Designing an antibody Fv against a LexA DNA binding domain-containing protein from Natronincola

Target sequence: MGNGKLSILRAIEKYIRENGFNPTVGEVCRSLSIYSPNKVHSYLNQLEVLGIIEKQEIFQRGAMKITDKGREVIRAYEIIG

Starting Fv, with VH and VL each numbered sequentially: VH: QVQLQQSGADLVRPGASVKLSCTASGFDITEDSIHWVKQRPEQGLEWIGRIDPDNGDTKYAPKFQDKATLTADTSSNTAYLQLSSLTSEDTAVYYCGRDGDEASWGQGTTLTVSS VL: DIVMTQSQKLMSTSVGDRVSITCKASQIVENFVAWYQQKPGQSPKPLIYLASRRQTGVPDRFTGSGSGTDFTLTINNVQSDDLADYFCLQDYSSTSTFGAGTKLELK

Backbone model:
């Protein structure tokens, strides 16, 4: 059972680490084999509300950043898990 | 068999509110987003919004932001569309659906708003 | 909101023909476009998702193509049963939008 929020957060972090820039929502979908972006949008909204990512809605889709709080969450779950 | 069963036709007065239901069988509604679509007589399809029943997240088209409220009850596997301050413009068939590789749409609920 | 434009409102064709229905997005939507068929008095029937993948049970004569902003639904060997309205939908952005529809009728 995957945590949808954690899976998306880890996919974004991995993409940035491997590519040096933020993924689009479509790229997140492909990395997780998700056929509809609606679930991704839902989880991204939740992560933003929690302060784990930041989105710049007025400039472009996929312009999101993992905050320092978000990086700490990823590290904590990797240690526990 | 994946199915979405919608509530029956309704006749309401202007100014009232109505709550339409959409019950899933053959899948758990938390697996996908549930979308709502409006179709006026002999008109095209208008996307109202979607709900993610897993976490309650909603998104609405701007036109419906102050008209529609989407909710879900995961224990009954049912999504709801509430329409407020009804006018004749709200007379339409309303569909619920899931998207993706197993897309499925309900049979539609006819709402008639009569003055 | 992303506008989906179906420039052909009405298309007349004959059984056995090949028909192409177009849809243009106002912004890049990658391949997150679906196609729906709607016959009179019926709910929309899903045909295509991810621009080119057929839903289960959809005949091979329905093919979808395109990416980015330009999308096409092609019906090969049109049958009388294909009389319907056809709608594209983008679900790339957080707000999905339908095209206005294309009505296919037989001559």
């Amino acid at each position: 059972m995957g945590n949808g929020k954690l899976s998306i957060l880890r996919a974004i972090e991995k993409y940035i680490r491997e590519n040096g820039f933020n993924p689009t929502v479509g790229e997140v979908c492909r990395s997780l084999s998700i056929y509809s972006p609606n679930k991704v949008h839902s989880y991204l909204n939740q992560l933003e509300v929690l302060g784990i990512i930041e989105k710049q809605e007025i400039f472009q889709r996929g312009a999101m950043k993992i905050t320092d709080k978000g990086r700490e969450v990823i590290r904590a779950y990797e240690i526990i898990g | 068999q994946v199915q979405l069963q919608q509530s029956g036709a309704d006749l309401v007065r202007p100014g009232a509110s109505v709550k339409l239901s959409c019950t899933a069988s053959g899948f758990d509604i938390t697996e996908d987003s549930i979308h709502w679509v409006k179709q006026r007589p002999e008109q095209g399809l208008e996307w109202i919004g979607r709900i993610d029943p897993d976490n309650g997240d909603t998104k609405y088209a701007p036109k419906f932001q102050d008209k529609a409220t989407l909710t879900a009850d995961t224990s009954s596997n049912t999504a709801y569309l509430q329409l407020s301050s009804l006018t004749s413009e709200d007379t339409a068939v309303y569909y619920c659906g899931r998207d993706g590789d197993e897309a499925s749409w309900g049979q539609g609920t006819t709402l008639t708003v009569s003055s | 909101d992303i506008v989906m434009t179906q420039s052909q409102k009405l298309m007349s064709t004959s059984v056995g023909d090949r028909v192409s229905i177009t849809c243009k997005a106002s912004q890049i939507v990658e391949n997150f476009v679906a196609w729906y068929q709607q016959k009179p008095g019926q709910s929309p029937k899903p045909l295509i998702y991810l621009a080119s993948r057929r839903q289960t049970g959809v005949p091979d004569r329905f093919t979808g193509s395109g990416s980015g902003t330009d999308f096409t639904l092609t019906i090969n060997n049109v049958q009388s049963d294909d009389l319907a309205d056809y709608f594209c939908l983008q679900d790339y952005s957080s707000t999905s939008t339908f095209g206005a529809g294309t009505k296919l009728e037989l001559k």

All structures and binding effects described here are predicted by computer, not measured in a laboratory.

1. VH Ser33 only grazes the target's Asn38 and Lys39. What does Ser33Leu do to target engagement? It probably strengthens it, and the mutation is carried forward. Leucine packs against both residues, suggesting that it fills space serine leaves empty. VH Arg50 also gains contact with the target's Asn38, and VL Tyr92 with its Val25, although VH Thr30 and Asp99 each lose a hydrogen bond.

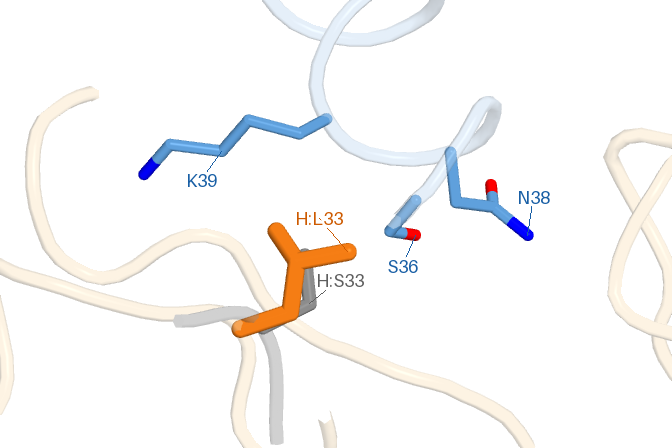
VH Ser33Leu beside the target's Ser36, Asn38 and Lys39, with the old side chain gray, the new one orange and target residues blue. Only one of the repeated predictions is pictured each time, with dashes for its possible hydrogen bonds; the text goes by what most predictions agree on, which may be fewer bonds.

2. In VL, Glu30 bonds to the target's Thr24 and Arg30, Phe32 lies against its Gly26, Cys29 and Pro37, Asp91 hydrogen-bonds to its Ser36 and Asn38, and Tyr92 rests on its Val25. Are Glu30Asp, Phe32Gln, Asp91Leu and Tyr92Trp together favourable for binding? No, they are predicted to be highly unfavourable, and no reliable complex emerges. With four contacting residues changed at once, none can be singled out.

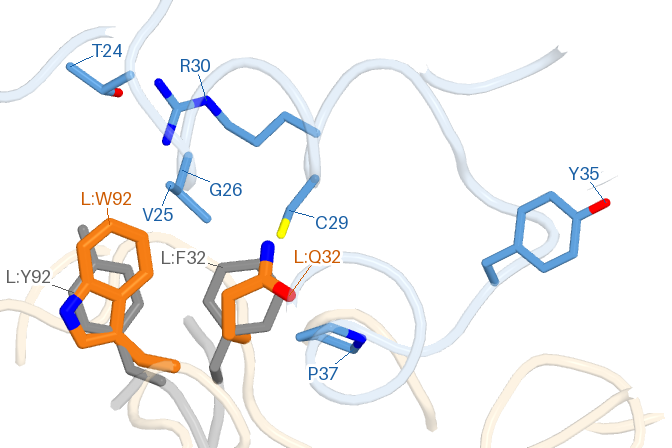
VL Tyr92Trp and Phe32Gln near the target's Val25, Gly26, Cys29 and Pro37.

3. VL Phe32 covers the target's Gly26, Cys29 and Pro37. How should Phe32Asn alone rank against the best design so far? Far below it in predicted binding, with no dependable placement on the target. That patch is largely nonpolar, and a small polar amide is presumably a poor substitute for a broad hydrophobic ring.

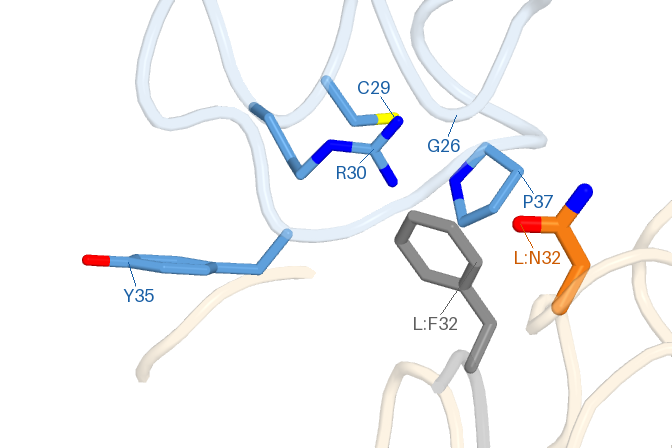
VL Phe32Asn with the target's Gly26, Cys29 and Pro37.

4. VL Ser94 packs against the target's His41 and hydrogen-bonds through its backbone to the target's Asn38. Could Ser94Asp weaken the interaction? Probably not; predicted binding stays similar, and serine is kept. Aspartate still leans on His41, moves the backbone bond to that residue and adds a hydrogen bond to the target's Asn45. VH His35 gains contact with Asn38 while VH Arg50 loses it, so gains and losses may cancel.

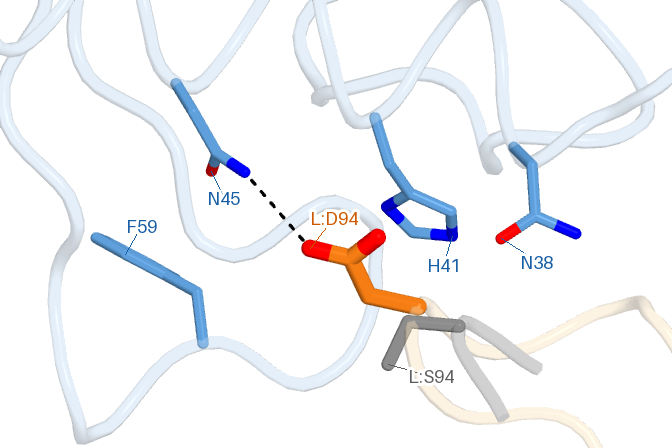
VL Ser94Asp among the target's Asn38, His41 and Asn45.

5. VH Asp52 forms a salt bridge with the target's Lys39, and both touches and hydrogen-bonds to its Ser42. Does Asp52Glu make the binder stickier? No, it is predicted to be far less sticky, and the complex cannot be modelled with confidence. The charge is unchanged, so the likely problem is length: one extra methylene may push the carboxylate out of position between its two partners.

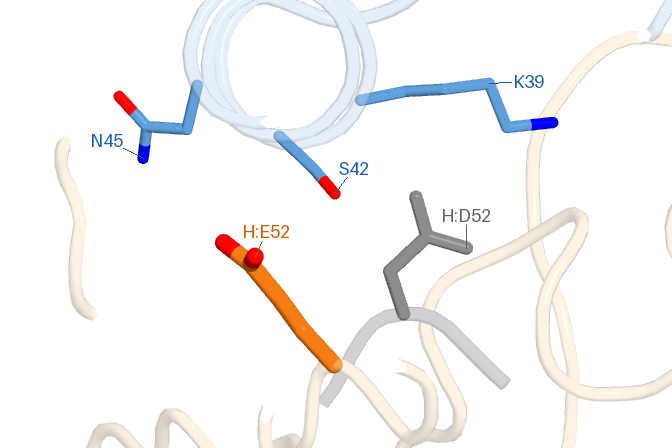
VH Asp52Glu beside the target's Lys39, Ser42 and Asn45.

6. VL Ser96 just brushes the target's Asn38. How does Ser96Pro stack up against the best design so far? It comes out ahead in predicted binding and is carried forward. The proline ring packs against Asn38 and may also steady CDR-L3. The backbone of VL Asp91 gains a hydrogen bond to Asn38 and VL Gln27 gains one to the target's Gln60, while VH Arg50 loses its hold on Asn38.

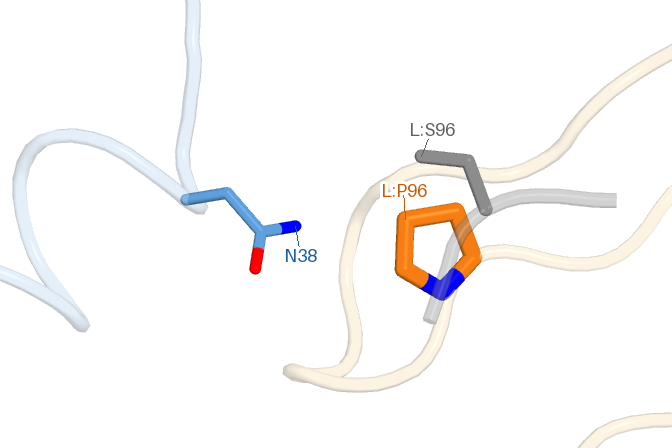
VL Ser96Pro next to the target's Asn38.

7. VH Leu33 sits against the target's Asn38 and Lys39, VH Asn55 against its Gln46 and VH Asp101 against its Tyr35, while the backbone of VL Asp91 bonds to its Asn38. What do VH Leu33Thr, Asn55Val and Asp101Arg, together with VL Asp91Glu, do to engagement? They probably strengthen it, and all four are carried forward. Thr33 keeps the packing and adds a hydrogen bond to the target's Ser36. Val55 touches the target's Tyr43 as well as Gln46, Arg101 stays on Tyr35, and Glu91 makes only glancing contact. The backbones of VH Thr30 and Asp32 gain bonds to Lys39, though VL Gln27 loses its bond. A closer VH fit is a plausible reason, but no single mutation can take the credit.

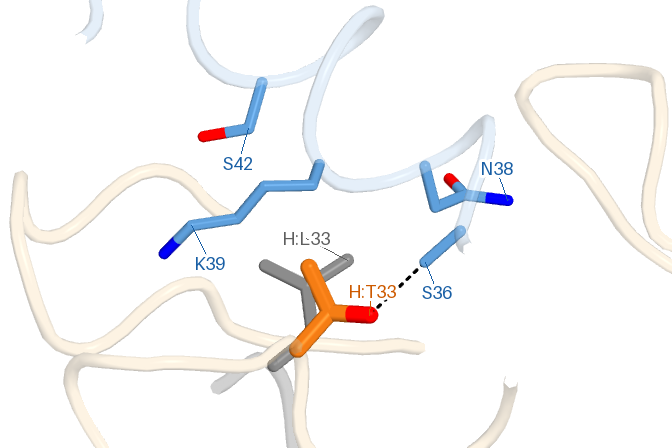
VH Leu33Thr with the target's Ser36, Asn38, Lys39 and Ser42.

8. VL Phe32 still spans the target's Gly26, Cys29 and Pro37. Is Phe32Leu a favourable change? No, it is predicted to be unfavourable. Leucine touches Gly26, Pro37 and the target's Val25 but gives up Cys29. Despite some new contacts elsewhere, VH Thr33 and Arg50 lose hydrogen bonds. The setback is milder than with asparagine, suggesting that hydrophobicity helps here and that the ring's size and shape matter too.

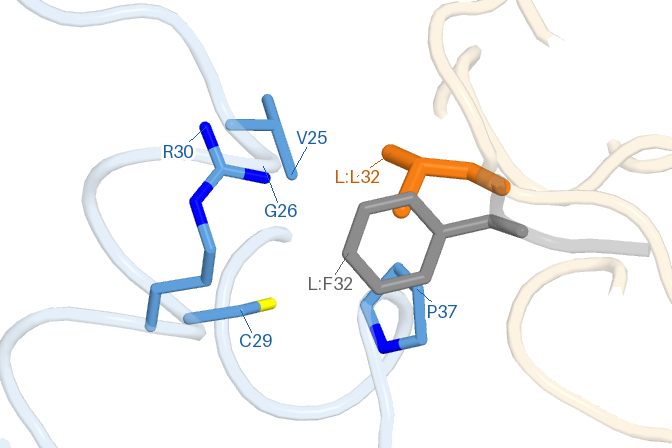
VL Phe32Leu near the target's Val25, Gly26, Cys29 and Pro37.

9. VH Gly100 skims the target's Tyr35. VL Glu30 bonds to its Thr24 and Arg30, VL Tyr92 rests on its Val25, and the backbones of VL Tyr92 and Ser93 bond to its His41 and Asn38, respectively. Where should VH Gly100Tyr with VL Glu30Asn, Tyr92Asn and Ser93Gly rank? Far below the best design so far in predicted binding, with no trustworthy bound arrangement. Removing a salt-bridging charge, losing a ring, crowding CDR-H3 or loosening CDR-L3 could each contribute.

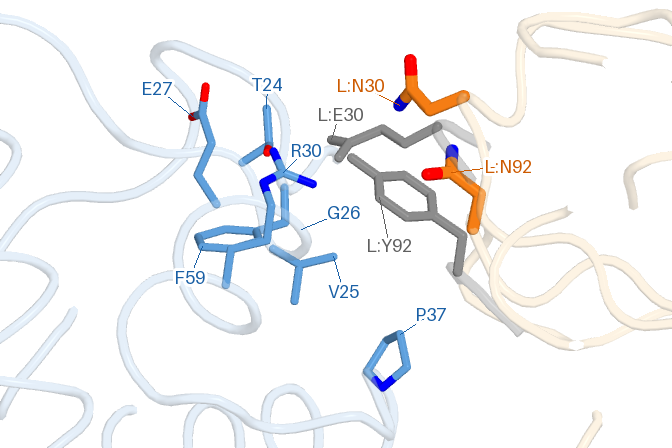
VL Glu30Asn and Tyr92Asn, laid onto the earlier design's pose, near the target's Thr24, Val25 and Arg30.

10. In the best design so far, VH Arg50 hydrogen-bonds to the target's Asn38 and packs against both Asn38 and Ser42. Could Arg50Leu weaken the interaction? Yes, it is predicted to. Leucine touches only Asn38 and cannot hydrogen-bond through its side chain. VH His35 and Asp99 pick up bonds to Asn38, but VH Thr33, VL Ser93 and VL Ser94 each lose a bond. Arginine's reach and polar tip seem to support the surrounding network.

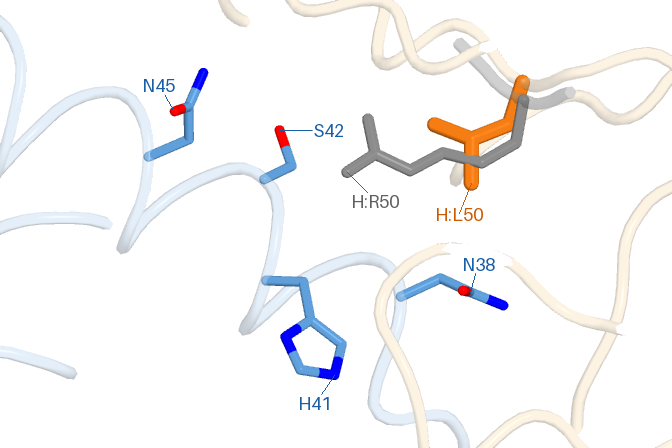
VH Arg50Leu facing the target's Asn38, His41, Ser42 and Asn45.

11. VL Leu50 rests on the target's Tyr35. Does Leu50Ile make the binder stickier? No, it is predicted to be about equally sticky, so leucine stays. Isoleucine meets the same ring, and a new hydrogen bond from VL Arg53 to Tyr35 brings no clear benefit. The two similarly sized hydrophobic side chains appear to do the same job.

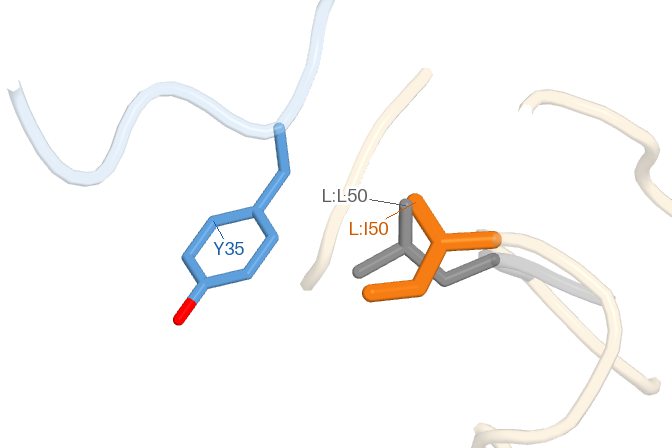
VL Leu50Ile against the target's Tyr35.

12. VH Arg50 bridges the target's Asn38 and Ser42. How does Arg50Tyr stack up against the best design so far? It falls far behind in predicted binding. Tyrosine keeps only the Ser42 contact. VH Asp99 gains a bond to Asn38, but VL Ser93 and Pro96 lose touch with that residue, and VH Thr33 loses its bond to the target's Ser36. A rigid ring probably fits this crowded spot even less well than leucine does.

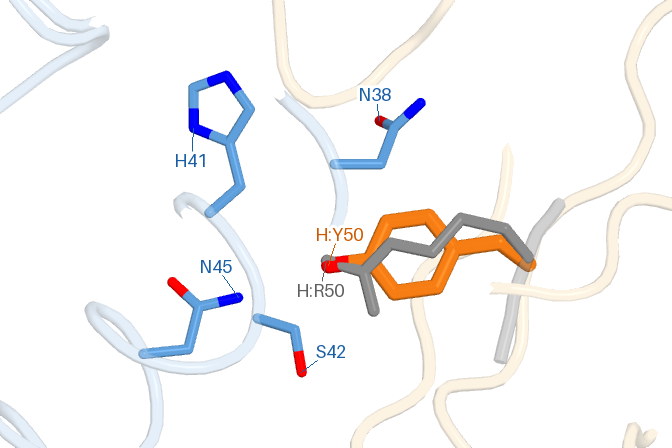
VH Arg50Tyr facing the target's Asn38, His41, Ser42 and Asn45.

13. VH Thr33 contacts the target's Ser36, Asn38 and Lys39, and VH Arg50 its Asn38 and Ser42. VL Gln27 has no stable partner, and VL Arg53 hardly reaches the target's Tyr35. What do VH Thr33Ser and Arg50Glu, with VL Gln27Ala and Arg53Lys, do to engagement? They probably weaken it greatly, and no convincing complex is found. Reversing the charge at VH position 50, near several binder aspartates, is a reasonable suspect, but this design does not isolate it.

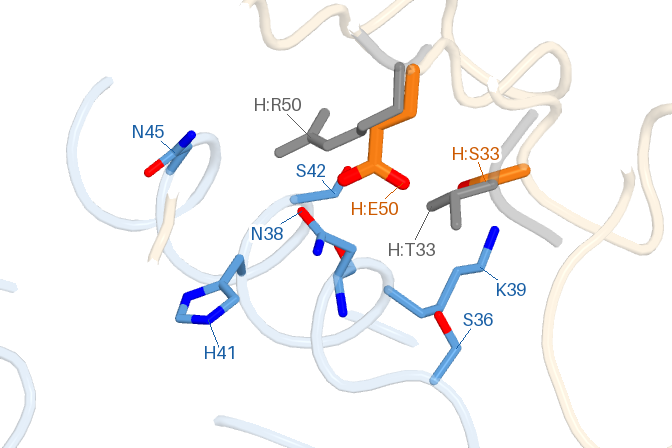
VH Thr33Ser and Arg50Glu, laid onto the earlier design's pose, near the target's Ser36, Asn38, Lys39 and Ser42.

14. VH Thr33 hydrogen-bonds to the target's Ser36 and packs against its Asn38 and Lys39. Is Thr33Ser favourable on its own? No, the prediction is unfavourable. Serine hydrogen-bonds to Asn38 instead and loses the packing. VH Asp54 gains a salt bridge with Lys39, but the backbone bonds from VH Thr30 and Asp32 to that lysine disappear. As leucine also beats serine here, nonpolar bulk seems to matter more than a hydroxyl alone.

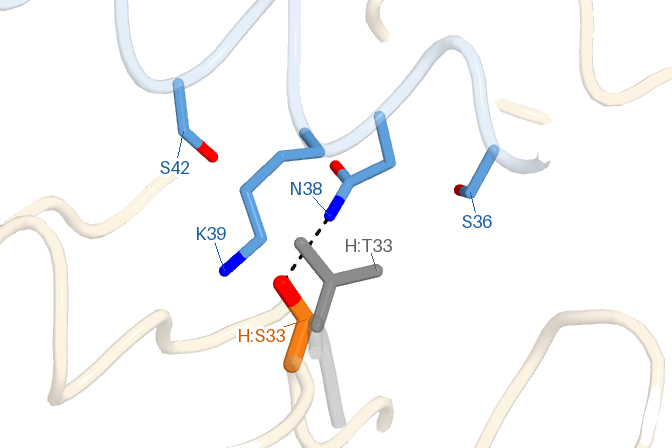
VH Thr33Ser with the target's Ser36, Asn38, Lys39 and Ser42.

15. VH Asp52 holds the target's Lys39 and Ser42, VH Asp99 bonds to its Ser36, VL Leu50 touches its Tyr35, and VL Ser94 contacts its His41. Where should VH Asp52Thr and Asp99Gly with VL Leu50Phe and Ser94Asp rank? Below the best design so far in predicted binding. Thr52 keeps Ser42 but loses the salt bridge, Gly99 makes no lasting contact, and VH Thr30, Asp32 and Thr33 lose hydrogen bonds. Phe50 stays on Tyr35, and Asp94 again adds a bond to the target's Asn45. The VH losses are the likelier cause, though the mutations' effects cannot be separated.

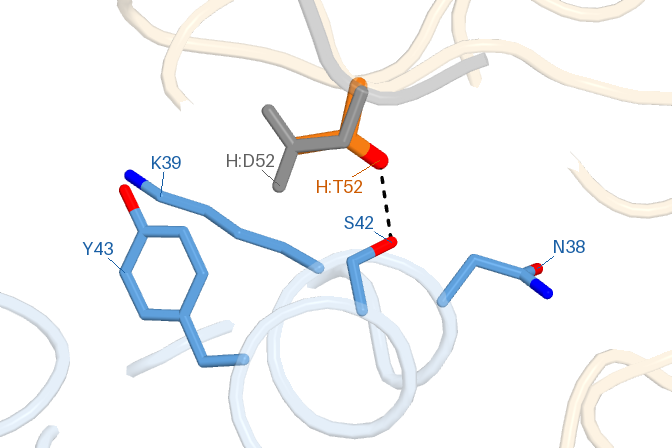
VH Asp52Thr beside the target's Asn38, Lys39, Ser42 and Tyr43.

16. VL Val33 makes no consistent contact with the target. Could Val33Leu weaken the interaction? That is unlikely; predicted binding stays about the same, and valine is kept. Leucine does not engage the target either, which probably explains why this conservative change matters so little.

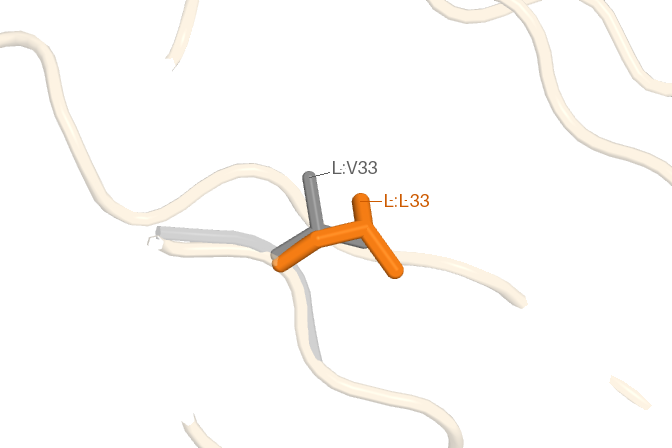
VL Val33Leu, with no target residue close enough to be drawn.

The best design overall is design 7, which differs from the start by VH Ser33Thr, Asn55Val and Asp101Arg and VL Asp91Glu and Ser96Pro. It is predicted to bind far better than the starting Fv, with moderate confidence in the modelled interface.

Final sequence: VH: QVQLQQSGADLVRPGASVKLSCTASGFDITEDTIHWVKQRPEQGLEWIGRIDPDVGDTKYAPKFQDKATLTADTSSNTAYLQLSSLTSEDTAVYYCGRDGREASWGQGTTLTVSS VL: DIVMTQSQKLMSTSVGDRVSITCKASQIVENFVAWYQQKPGQSPKPLIYLASRRQTGVPDRFTGSGSGTDFTLTINNVQSDDLADYFCLQEYSSTPTFGAGTKLELK

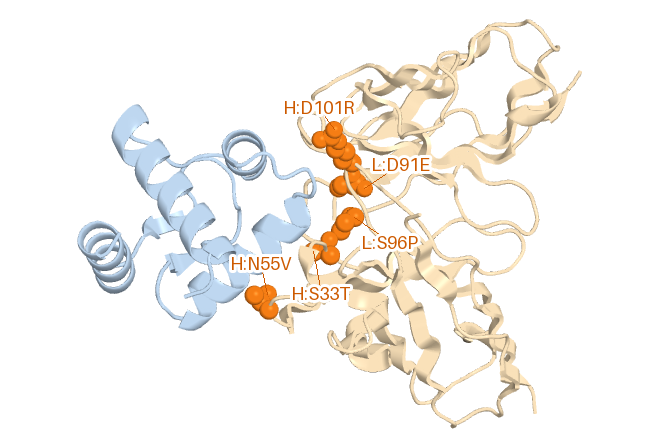
The whole final complex, with the target pale blue, the binder pale orange and the side chains that differ from the start shown as orange spheres.

The predictions favour a binder that fits closely around the target's Asn38, Lys39 and Ser42. That means a side chain with some nonpolar bulk at VH 33, such as threonine or leucine, a long, hydrogen-bonding arginine at VH 50, a short acidic aspartate at VH 52 and a proline at VL 96. On the target's Gly26, Cys29 and Pro37, they favour the aromatic ring of VL Phe32.

The final model also pairs VL Glu30 with the target's Arg30, VL Tyr92 with its Val25, VH Asp99 with its Ser36 and VH Val55 with its Tyr43 and Gln46, but these positions are never changed alone, so their needs are less certain. There is some latitude at VL 33, 50 and 94, where the single mutations tried leave predicted binding level.

The predictions argue against shrinking VH 33 to serine, putting leucine or tyrosine at VH 50, lengthening VH Asp52, and replacing VL Phe32 with a smaller or polar residue. An extra hydrogen bond does not by itself improve predicted binding; the favoured single mutations add packing where the binder previously only grazed the target's Asn38.